Nanobody substitutions against the DnaJ J domain of Orientia tsutsugamushi

The nanobody covered a patch of helical surface and an adjoining loop on the J domain of the chaperone protein DnaJ from Orientia tsutsugamushi. The structures and outcomes described here came from a structure prediction model rather than from experiments, and real binding may differ. Residues are numbered sequentially along each chain, not by an antibody scheme.

Target sequence: DYYQVLGVSRTASQEEIKRAYRKLVLKYHPDHNPGDKNAEQKIKNINEAYDILKDEKKRSAYDQLG

Starting nanobody: EVQLVESGGGLVQAGGFLRLSCELRGSFSSTGTMAWFRQAPGKEREFVAGMNYGTHYAEFVKGRFTISRDNAKSTVYLQMSSLKPEDTAIYFCARILTPYMEDAEDFAGYWGRGTQVTVSS

Here is the predicted structure of the unmutated complex.
């Protein structure tokens, strides 16, 4: 669940989604976590979620899949 | 321990050219997103050019600047030509912590100290 990955409500605004994503990226980015495989996996998951939820068309399609 | 170091700025006459360099020192991944910004006195910092999987340019660039990367030297370049007095600014390179260019400044994790470009008329 992409909303759970970002730690936001399914009704979160685009601003809330961006803000949550920014916090997570700053925390887990490999530039700040060299060699940390857990952080590496978290950043992959976070980017996947944000790629969908940041785009209103993709977000709408995701929400319709249920 | 990570650092971005710009160089190549200077004074140049209108119509001239400069190449700015941004060396990535420290433990940077070789494929991360990089961007150039500039800030003129009394103005807000603005995006100039960026590089992720492709290249991106602000509208005011209009083909005059080219961003490129040499991963072997851990360096990103901004080749500037047809320079105008309006291009006078401090130019900063930034490491963008997302693969996306939208709102790149909001996701900048590291900034260089900047290099001054002055274009005389």
């Amino acid at each position: 669940d992409y909303y759970q990955v970002l730690g936001v409500s399914r009704t979160a605004s685009q601003e809330e989604i961006k803000r949550a994503y920014r916090k997570l990226v700053l925390k887990y980015h490999p530039d700040h976590n060299p060699g940390d495989k857990n952080a590496e996996q978290k950043i992959k998951n976070i980017n996947e979620a944000y790629d969908i939820l940041k785009d209103e068309k993709k977000r709408s399609a995701y929400d319709q899949l249920g | 321990e990570v650092q971005l170091v710009e160089s190549g700025g200077g004074l140049v006459q209108a119509g001239g050219f400069l190449r700015l360099s941004c060396e990535l020192r420290g433990s940077f991944s070789s494929t991360g997103t990089m961007a150039w910004f500039r800030q003129a006195p009394g103005k807000e910092r603005e995006f100039v050019a960026g590089m992720n999987y492709g290249t991106h340019y602000a509208e005011f660039v209009k083909g005059r600047f080219t961003i490129s990367r040499d991963n072997a030297k851990s360096t990103v370049y901004l080749q500037m030509s047809s320079l105008k007095p309006e291009d006078t600014a401090i130019y900063f390179c930034a490491r963008i912590l997302t693969p996306y260019m939208e709102d790149a400044e909001d996701f900048a994790g590291y900034w260089g100290r900047g290099t001054q470009v002055t274009v005389s008329s």

On the target's helices, Tyr21, Val25, Leu26 and Tyr50 offered aromatic and aliphatic surface among the polar Lys18, Arg22, Asn47, Asp51 and Lys54. The loop presented His29, Pro30, Asp31 and His32. The starting nanobody engaged this patch through CDR3, with Arg95 and Tyr110 at the loop, Leu97 through Tyr100 and Phe107 along the helices, and Glu102, Asp103 and Asp106 paired with the lysines.

Trial 1. Phe28Pro in CDR1, together with Thr98Ile and Tyr100Thr in CDR3, was predicted to leave binding about unchanged. The binder's Tyr100 had lain against the target's Tyr50, Asp51 and Lys54 and hydrogen-bonded to the backbone of Asn47, whereas the small threonine only grazed Lys54. Meanwhile, Ile98 added target Val25 to the existing Tyr21 contact, and Pro28 traded a glancing contact with Asp31 for the target's Pro30 and Pro34. The binder's Val2 and Ser27 also reached Asp31. Gains and losses may have cancelled, and the starting design was kept.

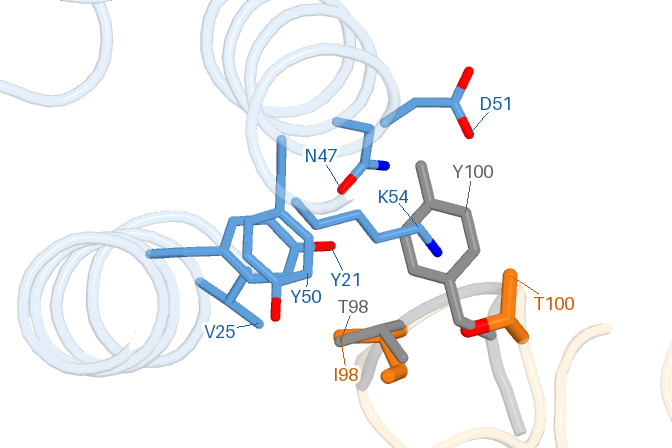
Tyr100Thr and Thr98Ile are shown with old side chains in gray, new ones in orange, and target residues including Tyr21, Val25, Tyr50 and Lys54 in blue. Each close-up shows one of several predicted models, with close polar atoms joined by dashes; the description keeps to bonds found in a majority of the models.

Trial 2. Leu97Tyr, in CDR3, was predicted to strengthen binding. Leucine had touched the target's Val25, Leu26 and His29, with a backbone hydrogen bond to His29. Tyrosine gave up Val25 and that bond but extended along the loop to Asp31 and His32, hydrogen-bonding to the latter. The binder's Ser29 also gained contact with Pro30, and its Thr98 a hydrogen bond to Tyr21. A long ring with a polar tip plausibly suited a site that ran from hydrophobic helix into polar loop. This became the best design so far.

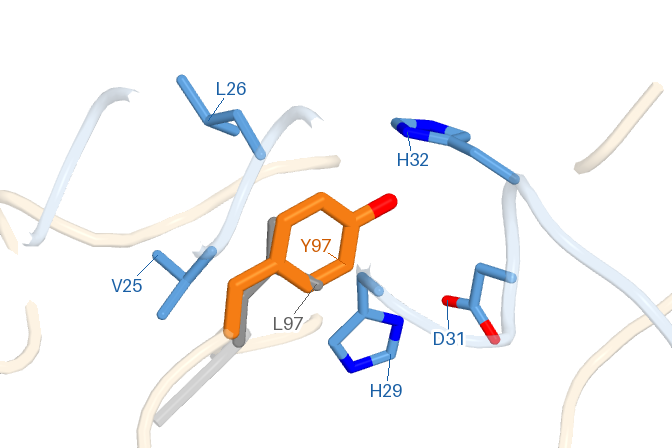
Leu97Tyr is shown with target Val25, Leu26, His29, Asp31 and His32.

Trial 3. With Ser29Asn in CDR1, predicted binding stayed much the same. Serine had rested against the target's Pro30 and made a backbone hydrogen bond to Asp31, while asparagine only brushed Asp31. Those serine contacts apparently contributed little, and the substitution was not carried forward.

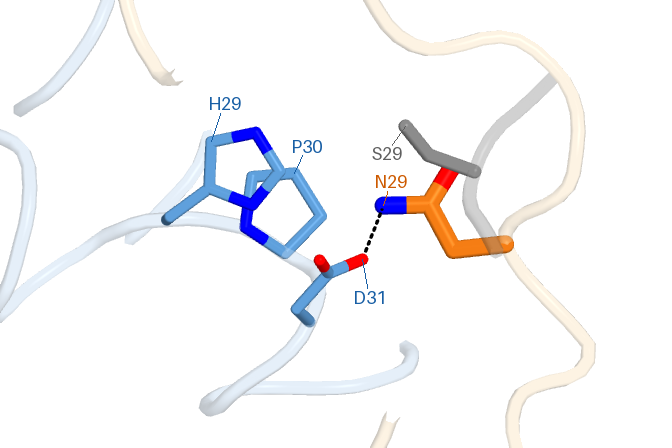
Ser29Asn is shown with target His29, Pro30 and Asp31.

Trial 4. Arg95Thr, at the base of CDR3, was expected to reduce affinity sharply. Arginine had formed a salt bridge with the target's Asp31, which the short, neutral threonine could hardly reach. The binder's Ser29 also lost its backbone hydrogen bond to Asp31, and a new contact between binder Phe107 and target Val25 did not compensate. The charge pair probably anchored the nanobody to the loop, and arginine was retained.

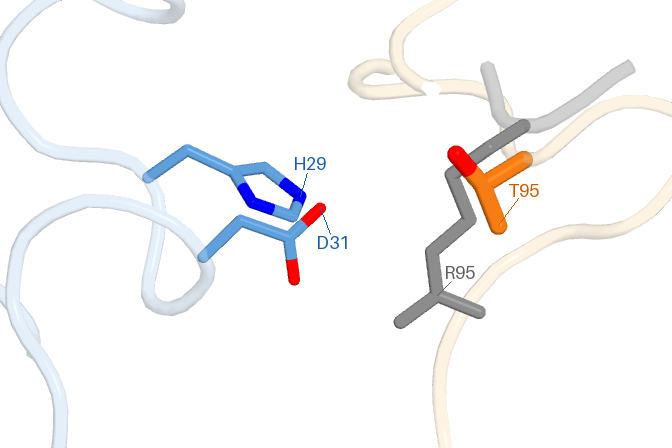
Arg95Thr is shown with target His29 and Asp31.

Trial 5. The CDR3 substitution Asp103Leu underperformed the best design so far in silico. Aspartate had lain against the target's Lys18 in a salt bridge; leucine instead met Tyr50, and the binder's Phe107 picked up Val25. A hydrophobic side chain may have been a poor fit near the target's charged lysines, despite the added nonpolar contact. The substitution was dropped.

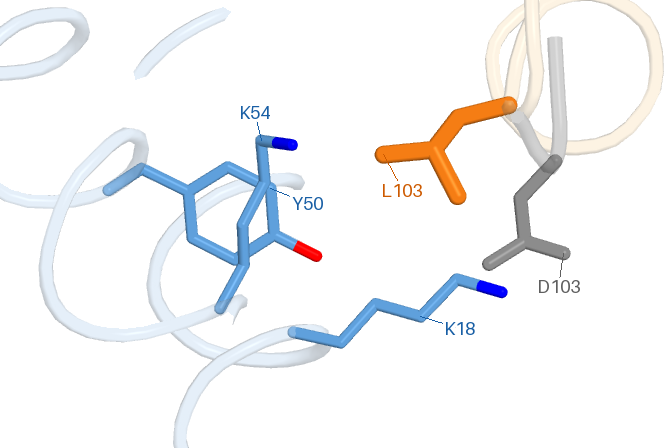
Asp103Leu is shown with target Lys18, Tyr50 and Lys54.

Trial 6. Combining Arg95Pro, Tyr100Leu and Asp103Glu in CDR3 was predicted to impair binding severely. The model could not place this nanobody reliably, so its contacts could not be read. The substitutions removed the arginine that paired with target Asp31, took away the ring lying against Tyr21, Tyr50, Asp51 and Lys54, and lengthened an acidic partner of Lys18. Given trial 4, losing arginine could have been enough, but the effects were not separated. None was kept.

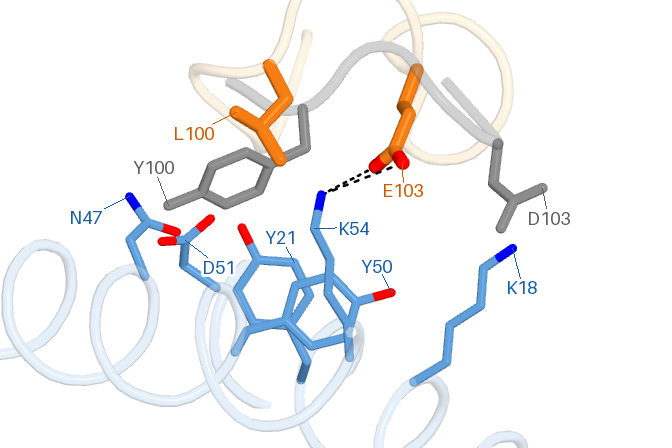
Tyr100Leu and Asp103Glu are shown with target residues including Lys18, Tyr21, Tyr50 and Lys54.

Trial 7. Tyr97Ile was expected to hurt badly. Tyrosine had spanned the target's Leu26, His29, Asp31 and His32 and hydrogen-bonded to His32; with isoleucine, no trustworthy binding arrangement emerged. Since leucine had been workable here in the starting design, losing the ring was probably not the whole explanation. Isoleucine branches next to the backbone and may have disturbed the shape of CDR3. Tyrosine stayed.

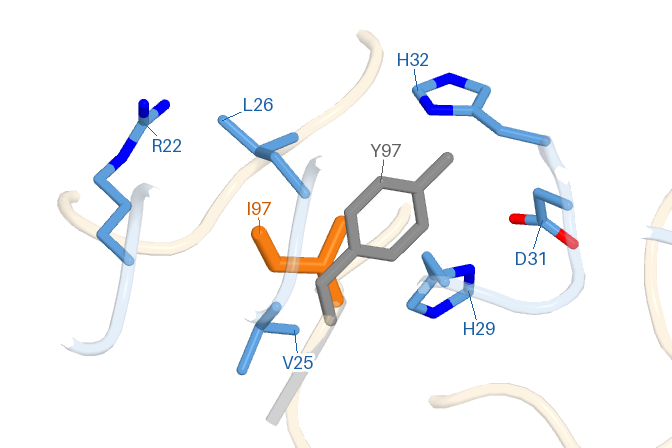
Tyr97Ile is shown with target residues including Val25, Leu26, His29 and His32.

Trial 8. Asp103Asn made no clear difference in silico. The salt bridge to the target's Lys18 disappeared, and asparagine made only marginal contact with that lysine. This suggested that the charge was dispensable, and that leucine's penalty in trial 5 owed more to its hydrophobicity or shape than to the missing salt bridge. The best design so far kept its aspartate.

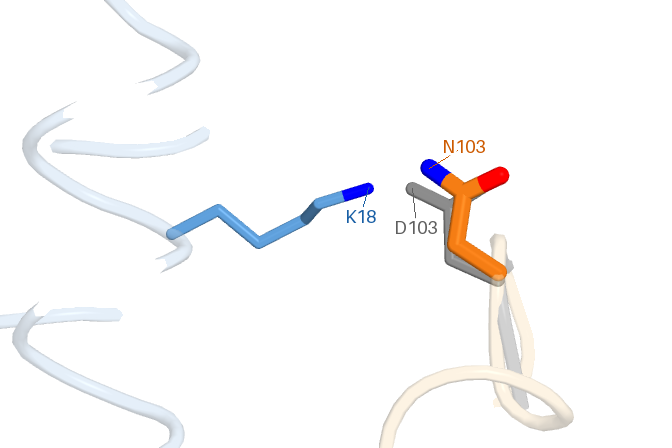
Asp103Asn is shown with target Lys18.

Trial 9. Tyr110Lys, at the end of CDR3, was expected neither to help nor to hurt. Tyrosine had hydrogen-bonded to the target's His32, while lysine found no lasting partner, even with Asp31 nearby. That hydrogen bond therefore seemed peripheral. The substitution was not adopted.

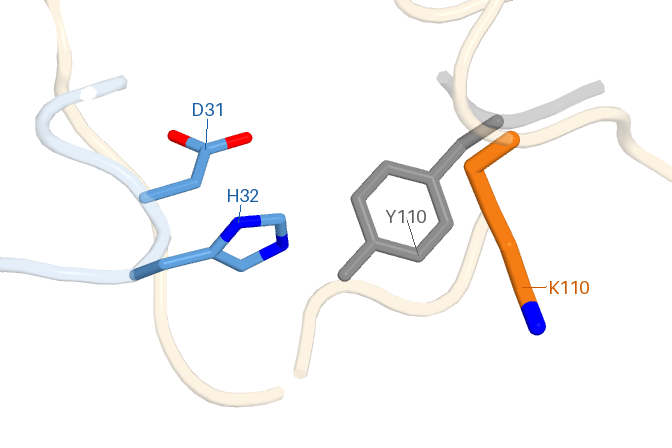
Tyr110Lys is shown with target Asp31 and His32.

Trial 10. Ser29Trp, Arg95His and Asp106Glu together were predicted to weaken binding greatly. Previously, the binder's Ser29 and Arg95 had engaged the target loop at Pro30 and Asp31, and its Asp106 had made a salt bridge to Lys18 and a backbone hydrogen bond to Arg22. The new complex was too uncertain to interpret. Histidine, shorter than arginine and mostly neutral, was a poor candidate to preserve the Asp31 salt bridge, though the bulky tryptophan or the glutamate could also have contributed. All were discarded.

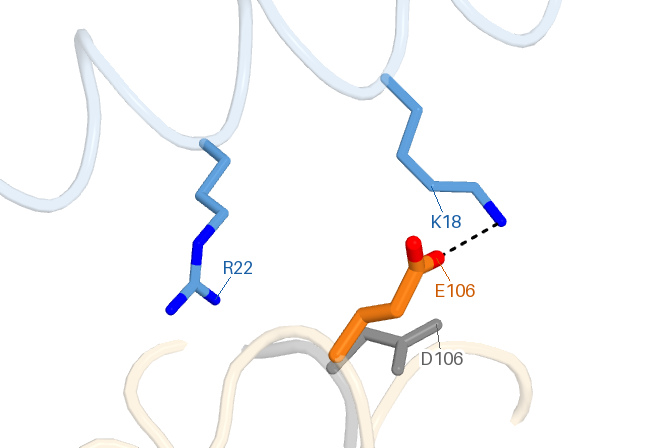
Asp106Glu is shown with target Lys18 and Arg22.

Trial 11. Tyr100Phe was predicted to improve binding. Removing the hydroxyl cost the hydrogen bond to the backbone of target Asn47, but the ring kept its place against Tyr21, Tyr50, Asp51 and Lys54 and now rested on Asn47 too. The binder's Asp103 switched its salt bridge from Lys18 to Lys54. The ring may have settled better without a hydroxyl to accommodate, although the contacts did not establish this. The variant became the best design so far.

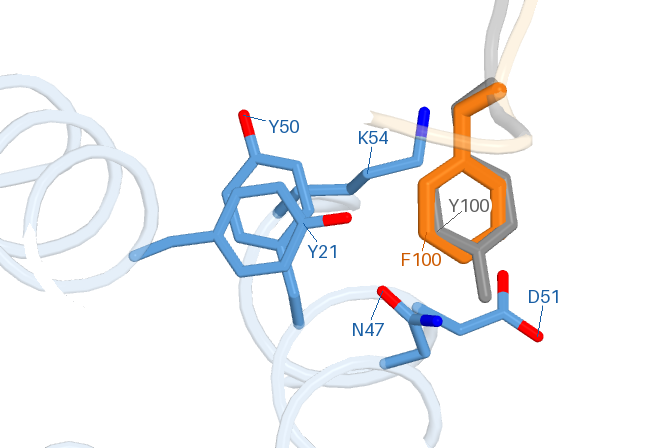
Tyr100Phe is shown with target Tyr21, Asn47, Tyr50, Asp51 and Lys54.

Trial 12. A variant carrying Tyr97Leu, Asp103Gly and Asp106Glu underperformed by a wide margin in silico. Leucine returned to the target's Val25, Leu26 and His29, abandoning His32 and the hydrogen bond that tyrosine had by then formed with Asp31. Gly103 lost the Lys54 salt bridge, while Glu106 preserved the links to Lys18 and Arg22. The binder's Thr98 also lost its hydrogen bond to target Tyr21, and Phe100 its contact with that ring. Reversing the gain of trial 2 and adding a flexible glycine may both have loosened CDR3, but neither was isolated here. The set was rejected.

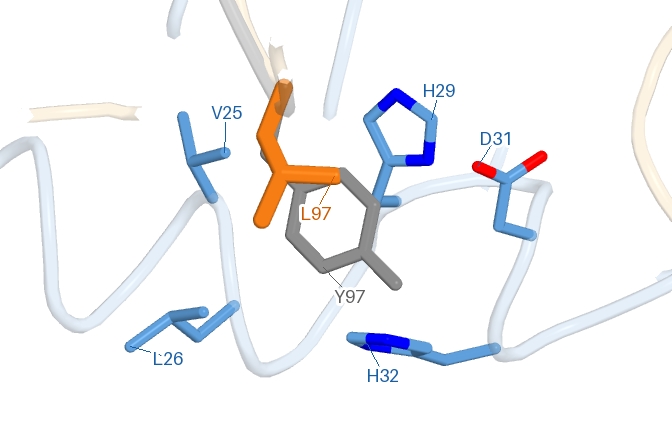
Tyr97Leu is shown with target Val25, Leu26, His29, Asp31 and His32.

Trial 13. Ser29Pro, Asp106Glu and Ala108Val were together expected to enhance affinity. In CDR1, proline replaced serine's backbone hydrogen bond to target Asp31 with close contact against both Pro30 and Asp31. In CDR3, the longer Glu106 kept the Lys18 salt bridge and the backbone hydrogen bond to Arg22, and also lay along Lys18. Neither alanine nor valine at 108 touched the target consistently. The binder's Asp103 swung back from Lys54 to Lys18, and its Tyr110 gained contact with Asp31. A stiffer CDR1 or a closer fit at Lys18 could have helped, but no single substitution could be credited. All three entered the best design so far.

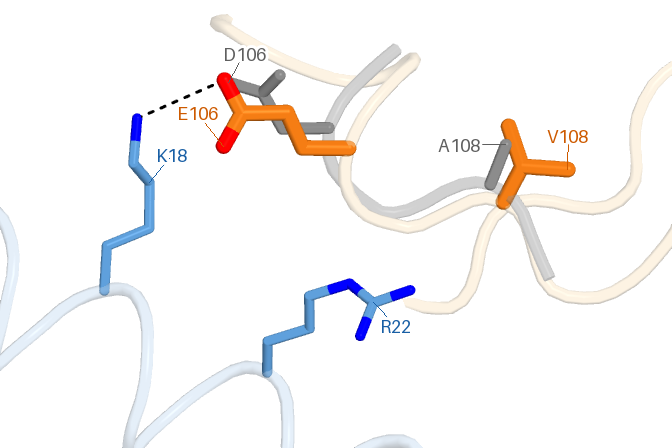
Asp106Glu and Ala108Val are shown with target Lys18 and Arg22.

Trial 14. A large loss of affinity was predicted for Arg95Asn. Asparagine had neither the charge nor the reach to pair with the target's Asp31 and made no persistent contact. The binder's Pro29 also came away from Pro30, and Glu106 no longer lay along Lys18, although Phe107 gained Val25. These scattered changes suggested that the arginine helped seat the whole interface, and it was retained.

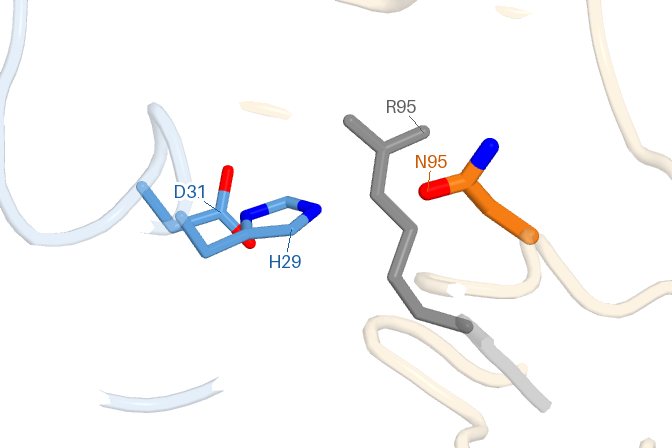
Arg95Asn is shown with target His29 and Asp31.

Trial 15. Tyr97Ile, Phe100Ile and Phe107Trp in combination were expected to hurt substantially. The original rings had covered much of the patch: Tyr97 at the target's Leu26 and loop, Phe100 around Tyr50, and Phe107 against Lys18, Tyr21 and Arg22. The model found no dependable placement for the variant. Tyr97Ile had been very damaging alone in trial 7, so little could be inferred about the other two. None was carried forward.

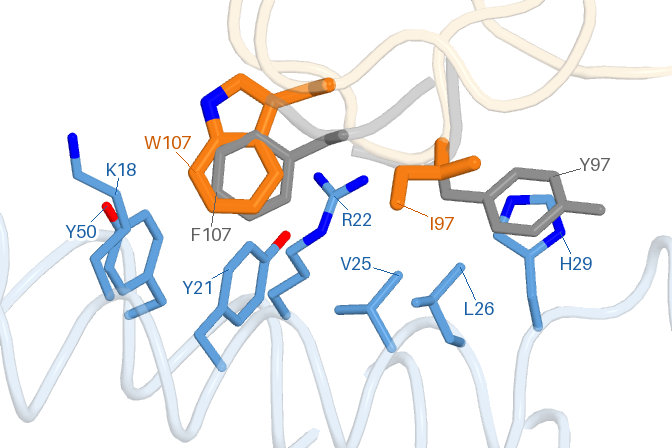
Tyr97Ile and Phe107Trp are shown with target residues including Lys18, Tyr21, Arg22, Leu26 and His29.

Trial 16. Met101Leu left predicted binding essentially as it was. Although this position sat within CDR3, neither side chain made sustained contact with the target, consistent with an uneventful exchange of one hydrophobic residue for another. Methionine stayed.

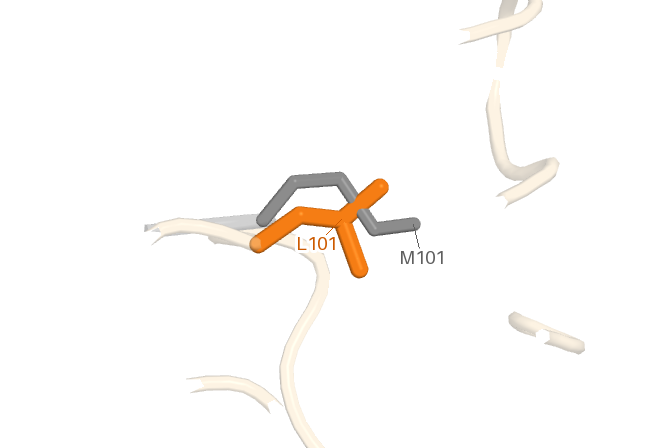
Met101Leu is shown, with no target residue close enough to be drawn.

The best design overall came from trial 13 and carried Ser29Pro, Leu97Tyr, Tyr100Phe, Asp106Glu and Ala108Val. It far outperformed the starting nanobody in silico, though its predicted interface was only moderately confident.

Final nanobody: EVQLVESGGGLVQAGGFLRLSCELRGSFPSTGTMAWFRQAPGKEREFVAGMNYGTHYAEFVKGRFTISRDNAKSTVYLQMSSLKPEDTAIYFCARIYTPFMEDAEEFVGYWGRGTQVTVSS

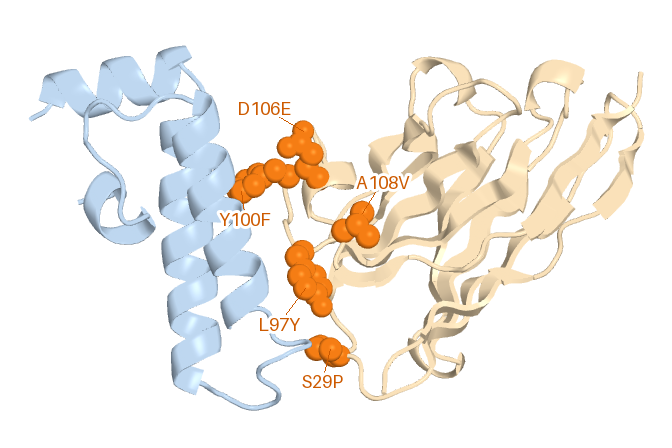
The whole final complex is shown with the target in pale blue, the binder in pale orange, and side chains that differ from the start as orange spheres.

For this target, the predictions favored a binder that held both the loop and the helices. At the loop, they favored arginine at binder position 95 to pair with target Asp31, and tyrosine at 97 to stretch from Leu26 to Asp31 and His32. On the helices, they preferred phenylalanine to tyrosine at 100, against Tyr21, Asn47 and Tyr50. The binder's Phe107 and acidic residues at 102 and 106 completed the modelled interface around Tyr21 and the lysines, though none was tested alone. Pro29, Glu106 and Val108 were favored only as a group. Position 103 accepted a small polar residue, charged or not, and positions 101 and 110 tolerated the changes tried. The predictions argued against replacing Arg95, putting isoleucine at 97, or placing leucine at 103 near the target's lysines.